A histidine stands just past a leucine and a proline on one strand of the target, a nuclear transport factor 2 family protein from Actinomycetes. The site around it also holds phenylalanines, serines and lysines.

Target sequence: MTDVPVEALEERRRRALLSGDAAELARLMDEDCVYIHSSGFIDSGRNMIDKIERGDVRYHRLDFADESVHHLPTTTVFVYRQIADMELKGLPHGSDTLCSAVWATDAAGGARLISFHSAFMERAA

Starting binder, 66 residues: SDELRIYEVEWLQVRRTGIIIHFGGKAYLFAYDEDTKEYYKKEYDVEEDDLPEFFADLDIKPKQLN

Predicted starting complex, target first:
């Protein structure tokens, strides 16, 4: 029994976001994934993939840093800092967030992203 | 709905503020970015029921003025 290969899965997800590859995202994300944006708005995985596909979210730079991996029997939690240059509905935007991604395995050994949450990096006063 | 709604908006992660006027299934955005000194004017097709998601998609915090 091997751990979820989360580093490889997350690199696939990062590249799919950068290229806008909705089909690859659909292979990685559960369609009912709970996707919590830093605003507190909750998307389904399907809705998030659709937004990428139609260009409402477009990444130009997407860097992951300060990664940590937390293995459990059927799940793995990936925590990281995400720094992005992007467009949101055609407006230039940047973000710097602390993120957690939860991957779950099924009985066949496949893995899917089932939860994602981003939060603002706390700024010093 | 044909009700006119006006929102003051702030971006959550950048120093940008503006207004959104919503009427007749359209949102009209007027914004100013304090760091880049750029003005933005955009029009979007968005129904009233979709406004909460629309605000989240733009990464903004709205305050209805009317």

None of these binders has been made or tested; structures and binding effects alike are computed. Each design edits the running best, and its edits carry forward only if it takes that place. Edited residues are always the binder's.

## Design 1

The edits are Y39E and K42V on the fourth strand, P52E and A56G in the helix. Y39 has no steady contact, K42 lies against target L91, P52 grazes target F41, and A56 rests on it.

Note that predicted affinity improves, making this the running best. G56 hydrogen-bonds through its backbone to target S39, and binder D59 gains a bond to target S38. V42 only brushes target L91, and the glutamates add no contacts. The new bonds may explain the gain, though no edit is isolated.

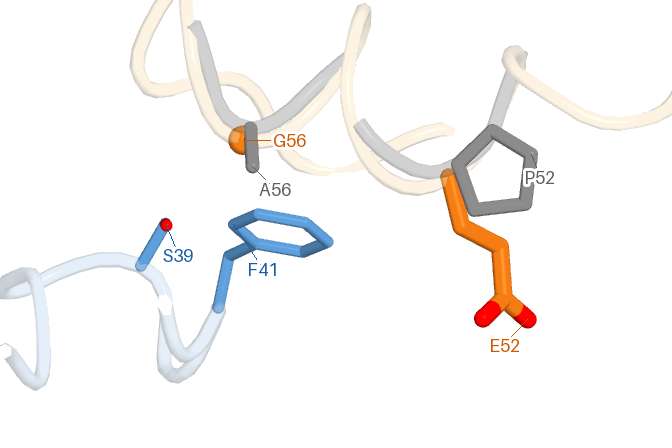
A56G and P52E beside target S39 and F41, with old side chains gray, new ones orange and target residues blue. Here and below, any dashes link polar atoms that lie close in one sampled model; the text counts only contacts that most of the models share.

## Design 2

R16Y, on the second strand, replaces a hydrogen bond donor to the target P92 backbone. E53M replaces a helix salt bridge partner of target K51, and D59Q a loop residue bonded to target S38 and H93.

Predicted engagement fades sharply. Y16 keeps its bond, but M53 cannot pair with the lysine, and Q59 trades its hydrogen bonds for packing on target S39 and L88. These polar losses are plausible causes.

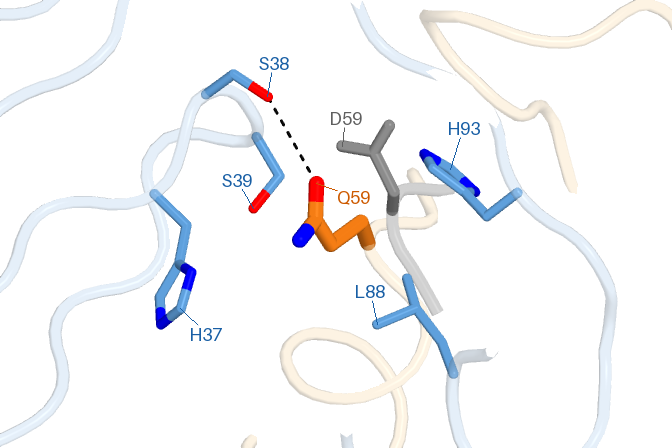
D59Q near target S38, S39, L88 and H93.

## Design 3

F30E, on the third strand, and E48D, in the helix, change residues with no steady target contact.

If both are made, the binder is expected to bind better, and they join the running best. Neither new residue reaches the target, so contacts do not explain the gain.

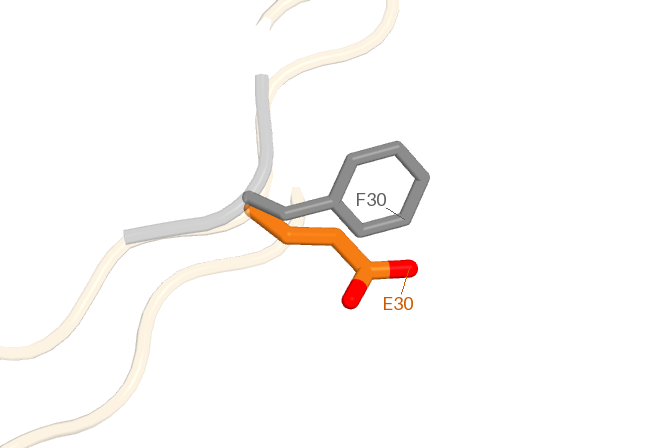
F30E, with no target residue close enough to draw.

## Design 4

Q13N shortens a loop residue that hydrogen-bonds to target S38 and the D96 backbone. Y40L replaces a fourth-strand ring lying on target L91 and P92.

Note that modelled affinity weakens. N13 keeps the serine bond but loses target D96 and H93, while L40 scarcely meets target L91. Both seem to lack the reach.

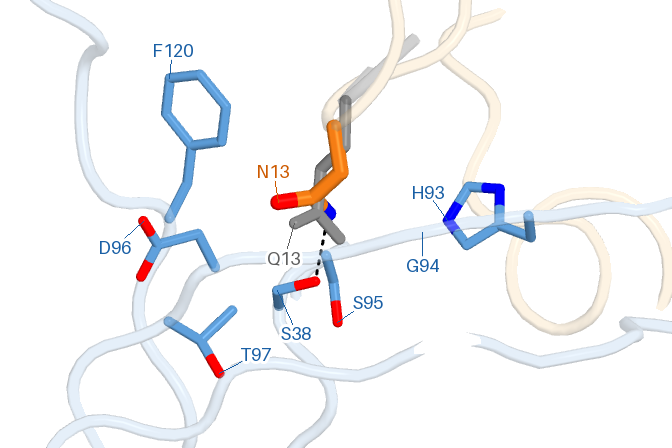
Q13N among target S38, H93, S95, D96 and F120.

## Design 5

Q13E, R16V, Y40M and E53A come together. The old residues meet target S38 and F120, the P92 backbone, L91, and K51, respectively.

Engagement likely collapses in the prediction, which settles on no reliable complex. Disturbing so many contacts at once probably leaves too little to position the binder.

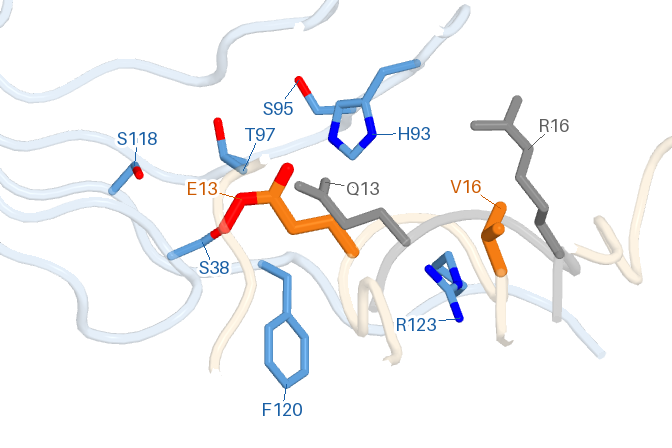
Q13E and R16V, with target S38, H93, F120 and R123.

## Design 6

The edits are L12D, Y40A, G56H and D57W. Loop residue L12 rests on target S39 and F120, Y40 covers target L91 and P92, G56 bonds to target S39, and D57 pairs with target K51.

With these made, the binder is predicted to bind far worse, and its placement is uncertain. Putting charge against a phenylalanine, removing a ring and crowding the helix could each contribute.

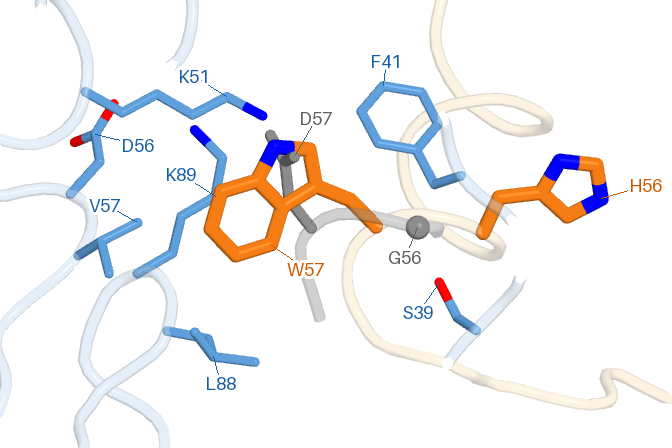
D57W and G56H, with target S39, F41, K51 and K89.

## Design 7

R16G and Y44H alter residues that hydrogen-bond to the target backbone, R16 at P92 and fourth-strand Y44 at K89.

Note a large drop in predicted affinity, with no dependable binding mode. Glycine has no side chain and histidine is shorter than tyrosine, so both bonds may be gone.

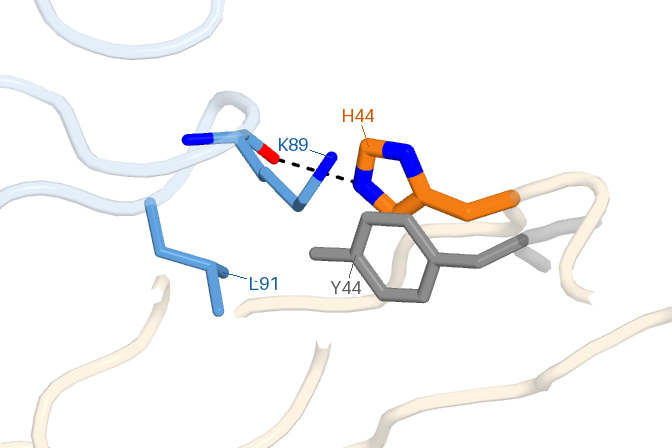
Y44H beside target K89 and L91.

## Design 8

Y44I and F54I replace strand and helix rings that both lie against target K89.

Computed engagement falls steeply. Both isoleucines still touch that lysine, but I44 lacks the backbone bond, and binder Q13 loses its bond to target S38. New contacts elsewhere apparently cannot make up for this.

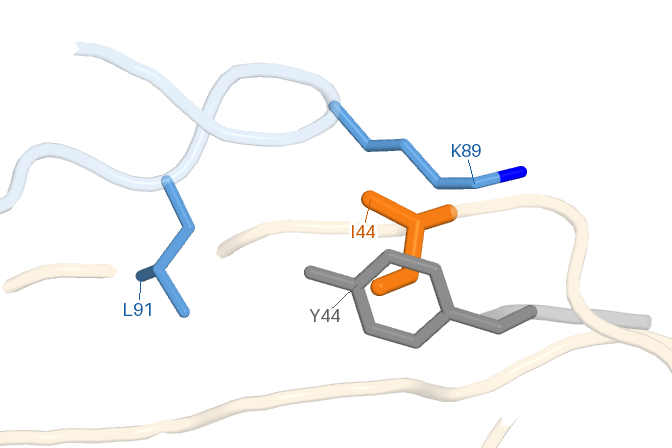
Y44I next to target K89 and L91.

## Design 9

Q13F, D57I and L58F replace the loop's hydrogen bond partner of target S38 and D96, a helix partner of target K51, and a leucine touching target K89.

If these are made, binding is expected to be much worse. F13 packs broadly and F58 adds target L88 and L91, but the old hydrogen bonds and salt bridge vanish. Extra nonpolar contact seems a poor exchange here.

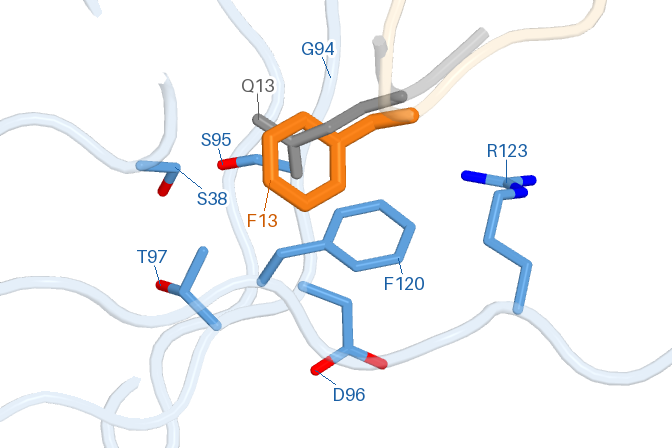
Q13F among target S38, S95, T97, F120 and R123.

## Design 10

The edits are L29F, E52N and F54K. Third-strand L29 grazes target L91, E52 grazes target F41, and F54 leans on target K89.

Note that predicted affinity weakens greatly, and no trustworthy arrangement emerges. A lysine facing target K89 might repel it, but that is conjecture.

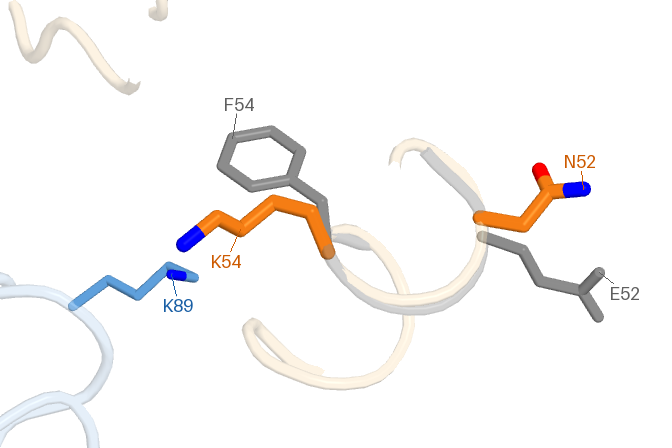
F54K and E52N laid onto the earlier design's pose, near target K89.

## Design 11

V42K and G56A restore starting residues, alongside D59Y. V42 brushes target L91, G56 bonds to target S39, and D59 bonds to target H93.

Predicted engagement intensifies, and this becomes the running best. K42 regains target L91, A56 regains target F41, and Y59 spreads across target S39, M86, L88, H93 and F120. Binder W11, L12 and V14 now meet target H93, while Q13 loses target S38, H93 and S95. The tyrosine plausibly suits this largely nonpolar patch, though it shares any credit with the reversions.

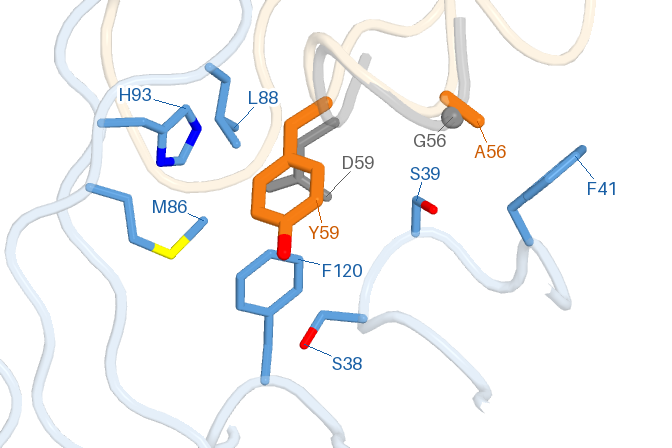
D59Y and G56A, with target S39, F41, M86, L88, H93 and F120.

## Design 12

R16V, K42L and Y59L replace the donor to target P92, the lysine on target L91, and the ring spanning target S39, M86, L88, H93 and F120.

With these edits, modelled binding is far worse. L42 holds its contact, but V16 has no steady partner and L59 keeps only target L88 and H93. The lost bond and smaller footprint probably both matter.

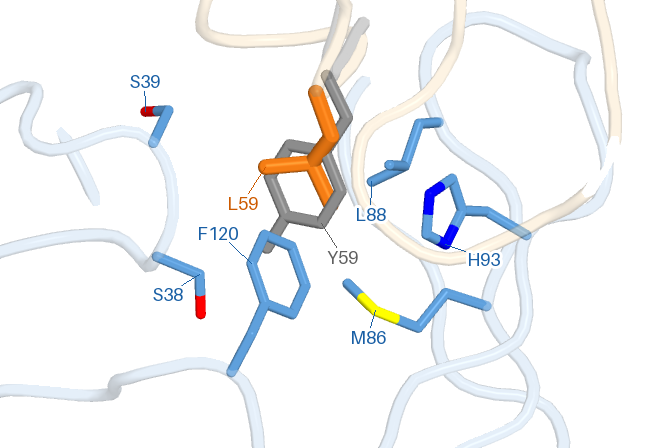
Y59L among target S39, M86, L88, H93 and F120.

## Design 13

E53I and A56I change helix residues resting on target F41; E53 also pairs with target K51, close to the like-charged target D43.

Note that computed affinity weakens. Both isoleucines touch target F41, but the salt bridge goes, as do binder W11 and L12's contacts with target H93. Relieving the repulsion apparently does not repay these losses.

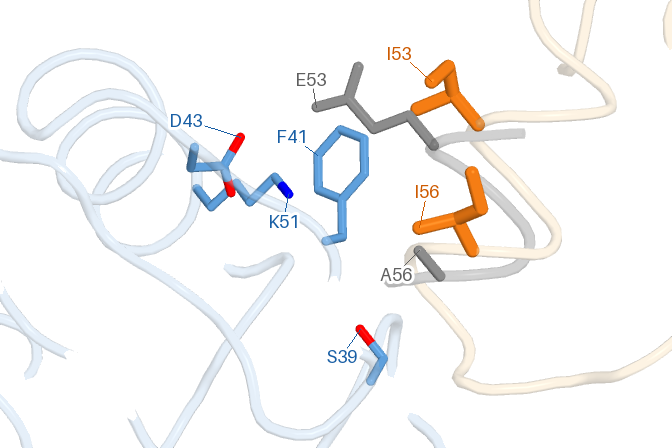
E53I and A56I, with target F41, D43 and K51.

## Design 14

R16F replaces the donor to target P92, and D57E lengthens an acid that touches target K89 and pairs with target K51.

Engagement is predicted to fade sharply. E57 forms salt bridges with both lysines, yet F16 merely rests on the proline, and binder W11 and L12 lose target H93. Damage on that side may outweigh the added charge pair.

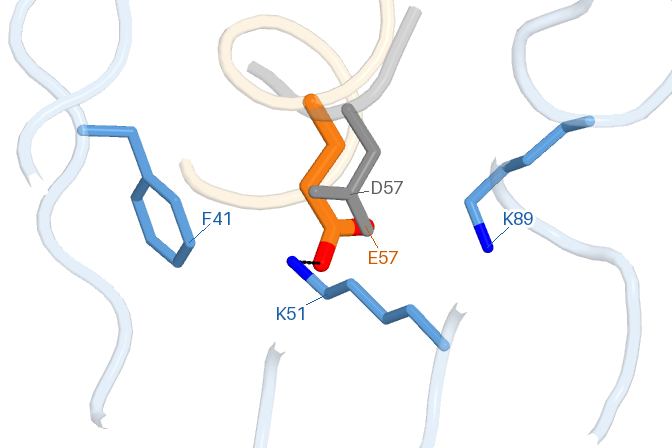
D57E with target F41, K51 and K89.

## Design 15

Y44E and A56M replace the tyrosine bonded to the target K89 backbone and the alanine on target F41.

If both are made, the binder is expected to bind worse. E44 swaps the backbone bond for a salt bridge to the same lysine, and M56 adds target S39 and G40. The charge pair may be worth less than the tyrosine's ring and hydroxyl.

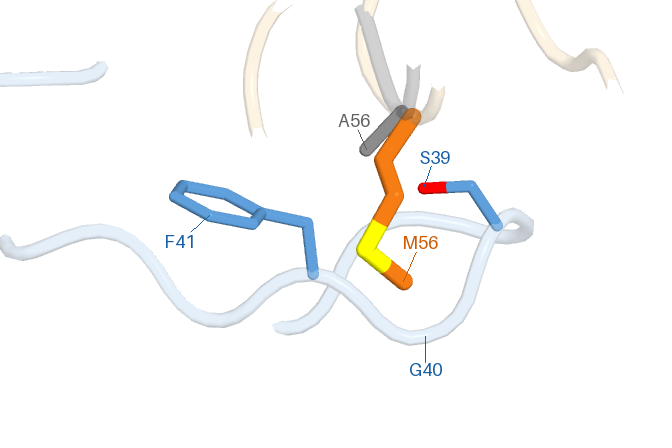
A56M against target S39, G40 and F41.

## Design 16

R16E and K42H change basic residues meeting the target P92 backbone and target L91, respectively.

Note a large loss of predicted affinity. H42 still lies on the leucine, while E16 hardly reaches the proline. Glutamate cannot donate a hydrogen bond to a backbone carbonyl, which may explain the drop.

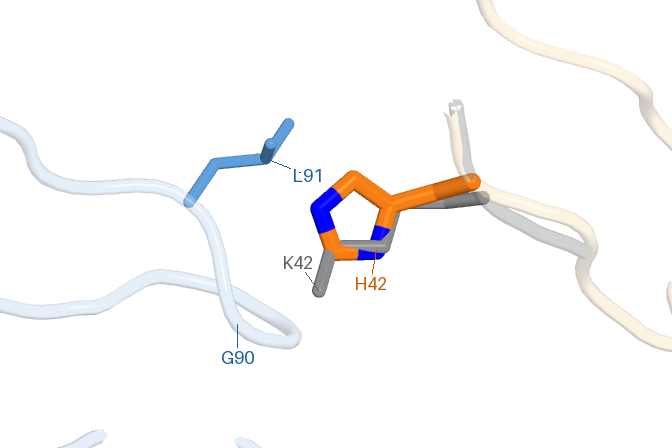
K42H beside target G90 and L91.

## Design 17

The edits are R16P, A56F and L58V. R16 bonds to target P92, A56 touches target F41, and L58 lies on target K89 and L91.

Modelled engagement falls drastically, leaving the binder's position unresolved. Proline may distort the strand, and phenylalanine may crowd the helix face.

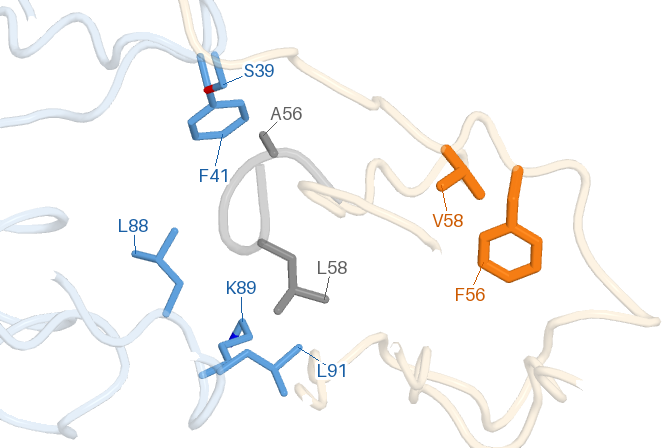
L58V and A56F laid onto the earlier design's pose, with target F41, K89 and L91.

## Design 18

L29F, Y44V and A56S replace a leucine grazing target L91, the tyrosine bonded to target K89, and the alanine on target F41.

With these made, predicted binding is much worse. F29 settles on target L91 and S56 bonds to target S39, but V44 loses steady contact. The missing tyrosine is the likeliest cause.

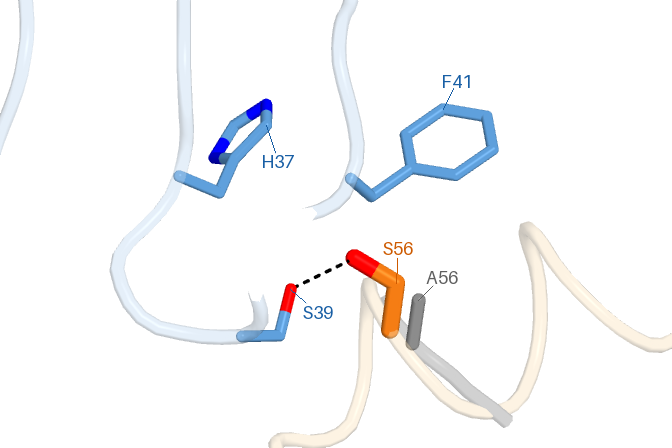
A56S near target H37, S39 and F41.

## Design 19

R16L, A56L and D57Q alter the binder's contacts with target P92, F41 and K51, respectively.

Note that expected affinity weakens greatly. L16 touches the proline without bonding, L56 adds a backbone bond to target S39, and Q57 reduces the salt bridge to a hydrogen bond. Binder W11 and L12 also lose target H93. These losses probably dominate.

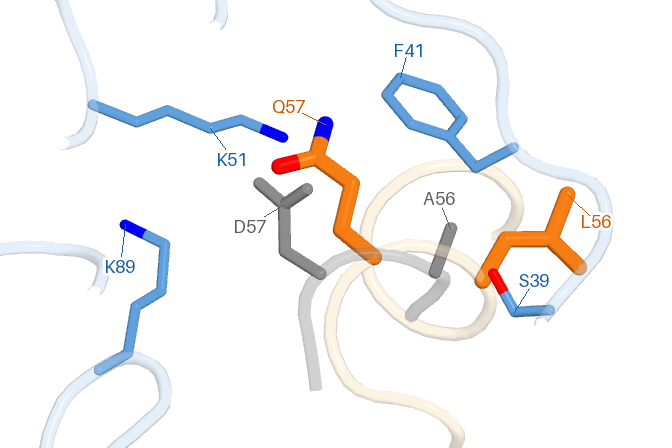
D57Q and A56L, with target S39, F41, K51 and K89.

## What the predictions favor

Design 11 is the overall best, with a confidently modelled interface and far better predicted binding than the start. It carries F30E, Y39E, E48D, P52E and D59Y.

Final binder: SDELRIYEVEWLQVRRTGIIIHFGGKAYLEAYDEDTKEEYKKEYDVEDDDLEEFFADLYIKPKQLN

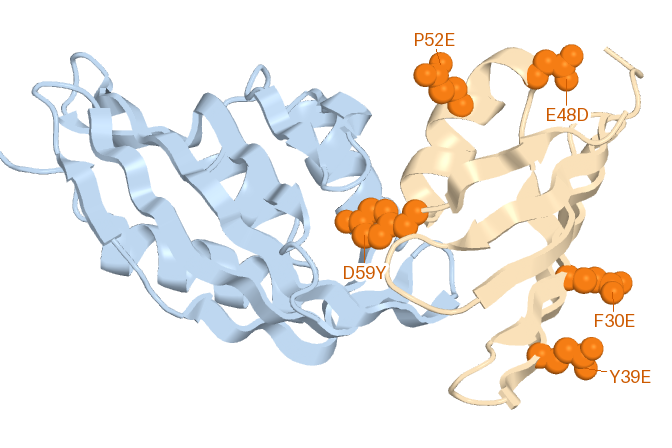
The final complex, with the target pale blue, the binder pale orange and side chains that differ from the start as orange spheres.

Because edits always come in groups, these preferences are inferences. The predictions favor long hydrogen bond donors to the target backbone: binder R16 at target P92 and binder Y44 at target K89. Every design replacing either fares worse, even one whose Y16 keeps the bond.

They also favor a broad ring at binder position 59 over target M86, L88, H93 and F120, with binder W11, L12, Q13 and V14 meeting target H93 or F120. Binder Y40 and K42 cover target L91, and binder F54 and L58 flank target K89. The helix suits acids at 53 and 57 for target K51, and alanine or glycine at 56 near target F41.

The predictions argue against bulk at 56, against shortening Q13 or Y40, and against trading backbone hydrogen bonds or the salt bridges to target K51 for extra nonpolar contact.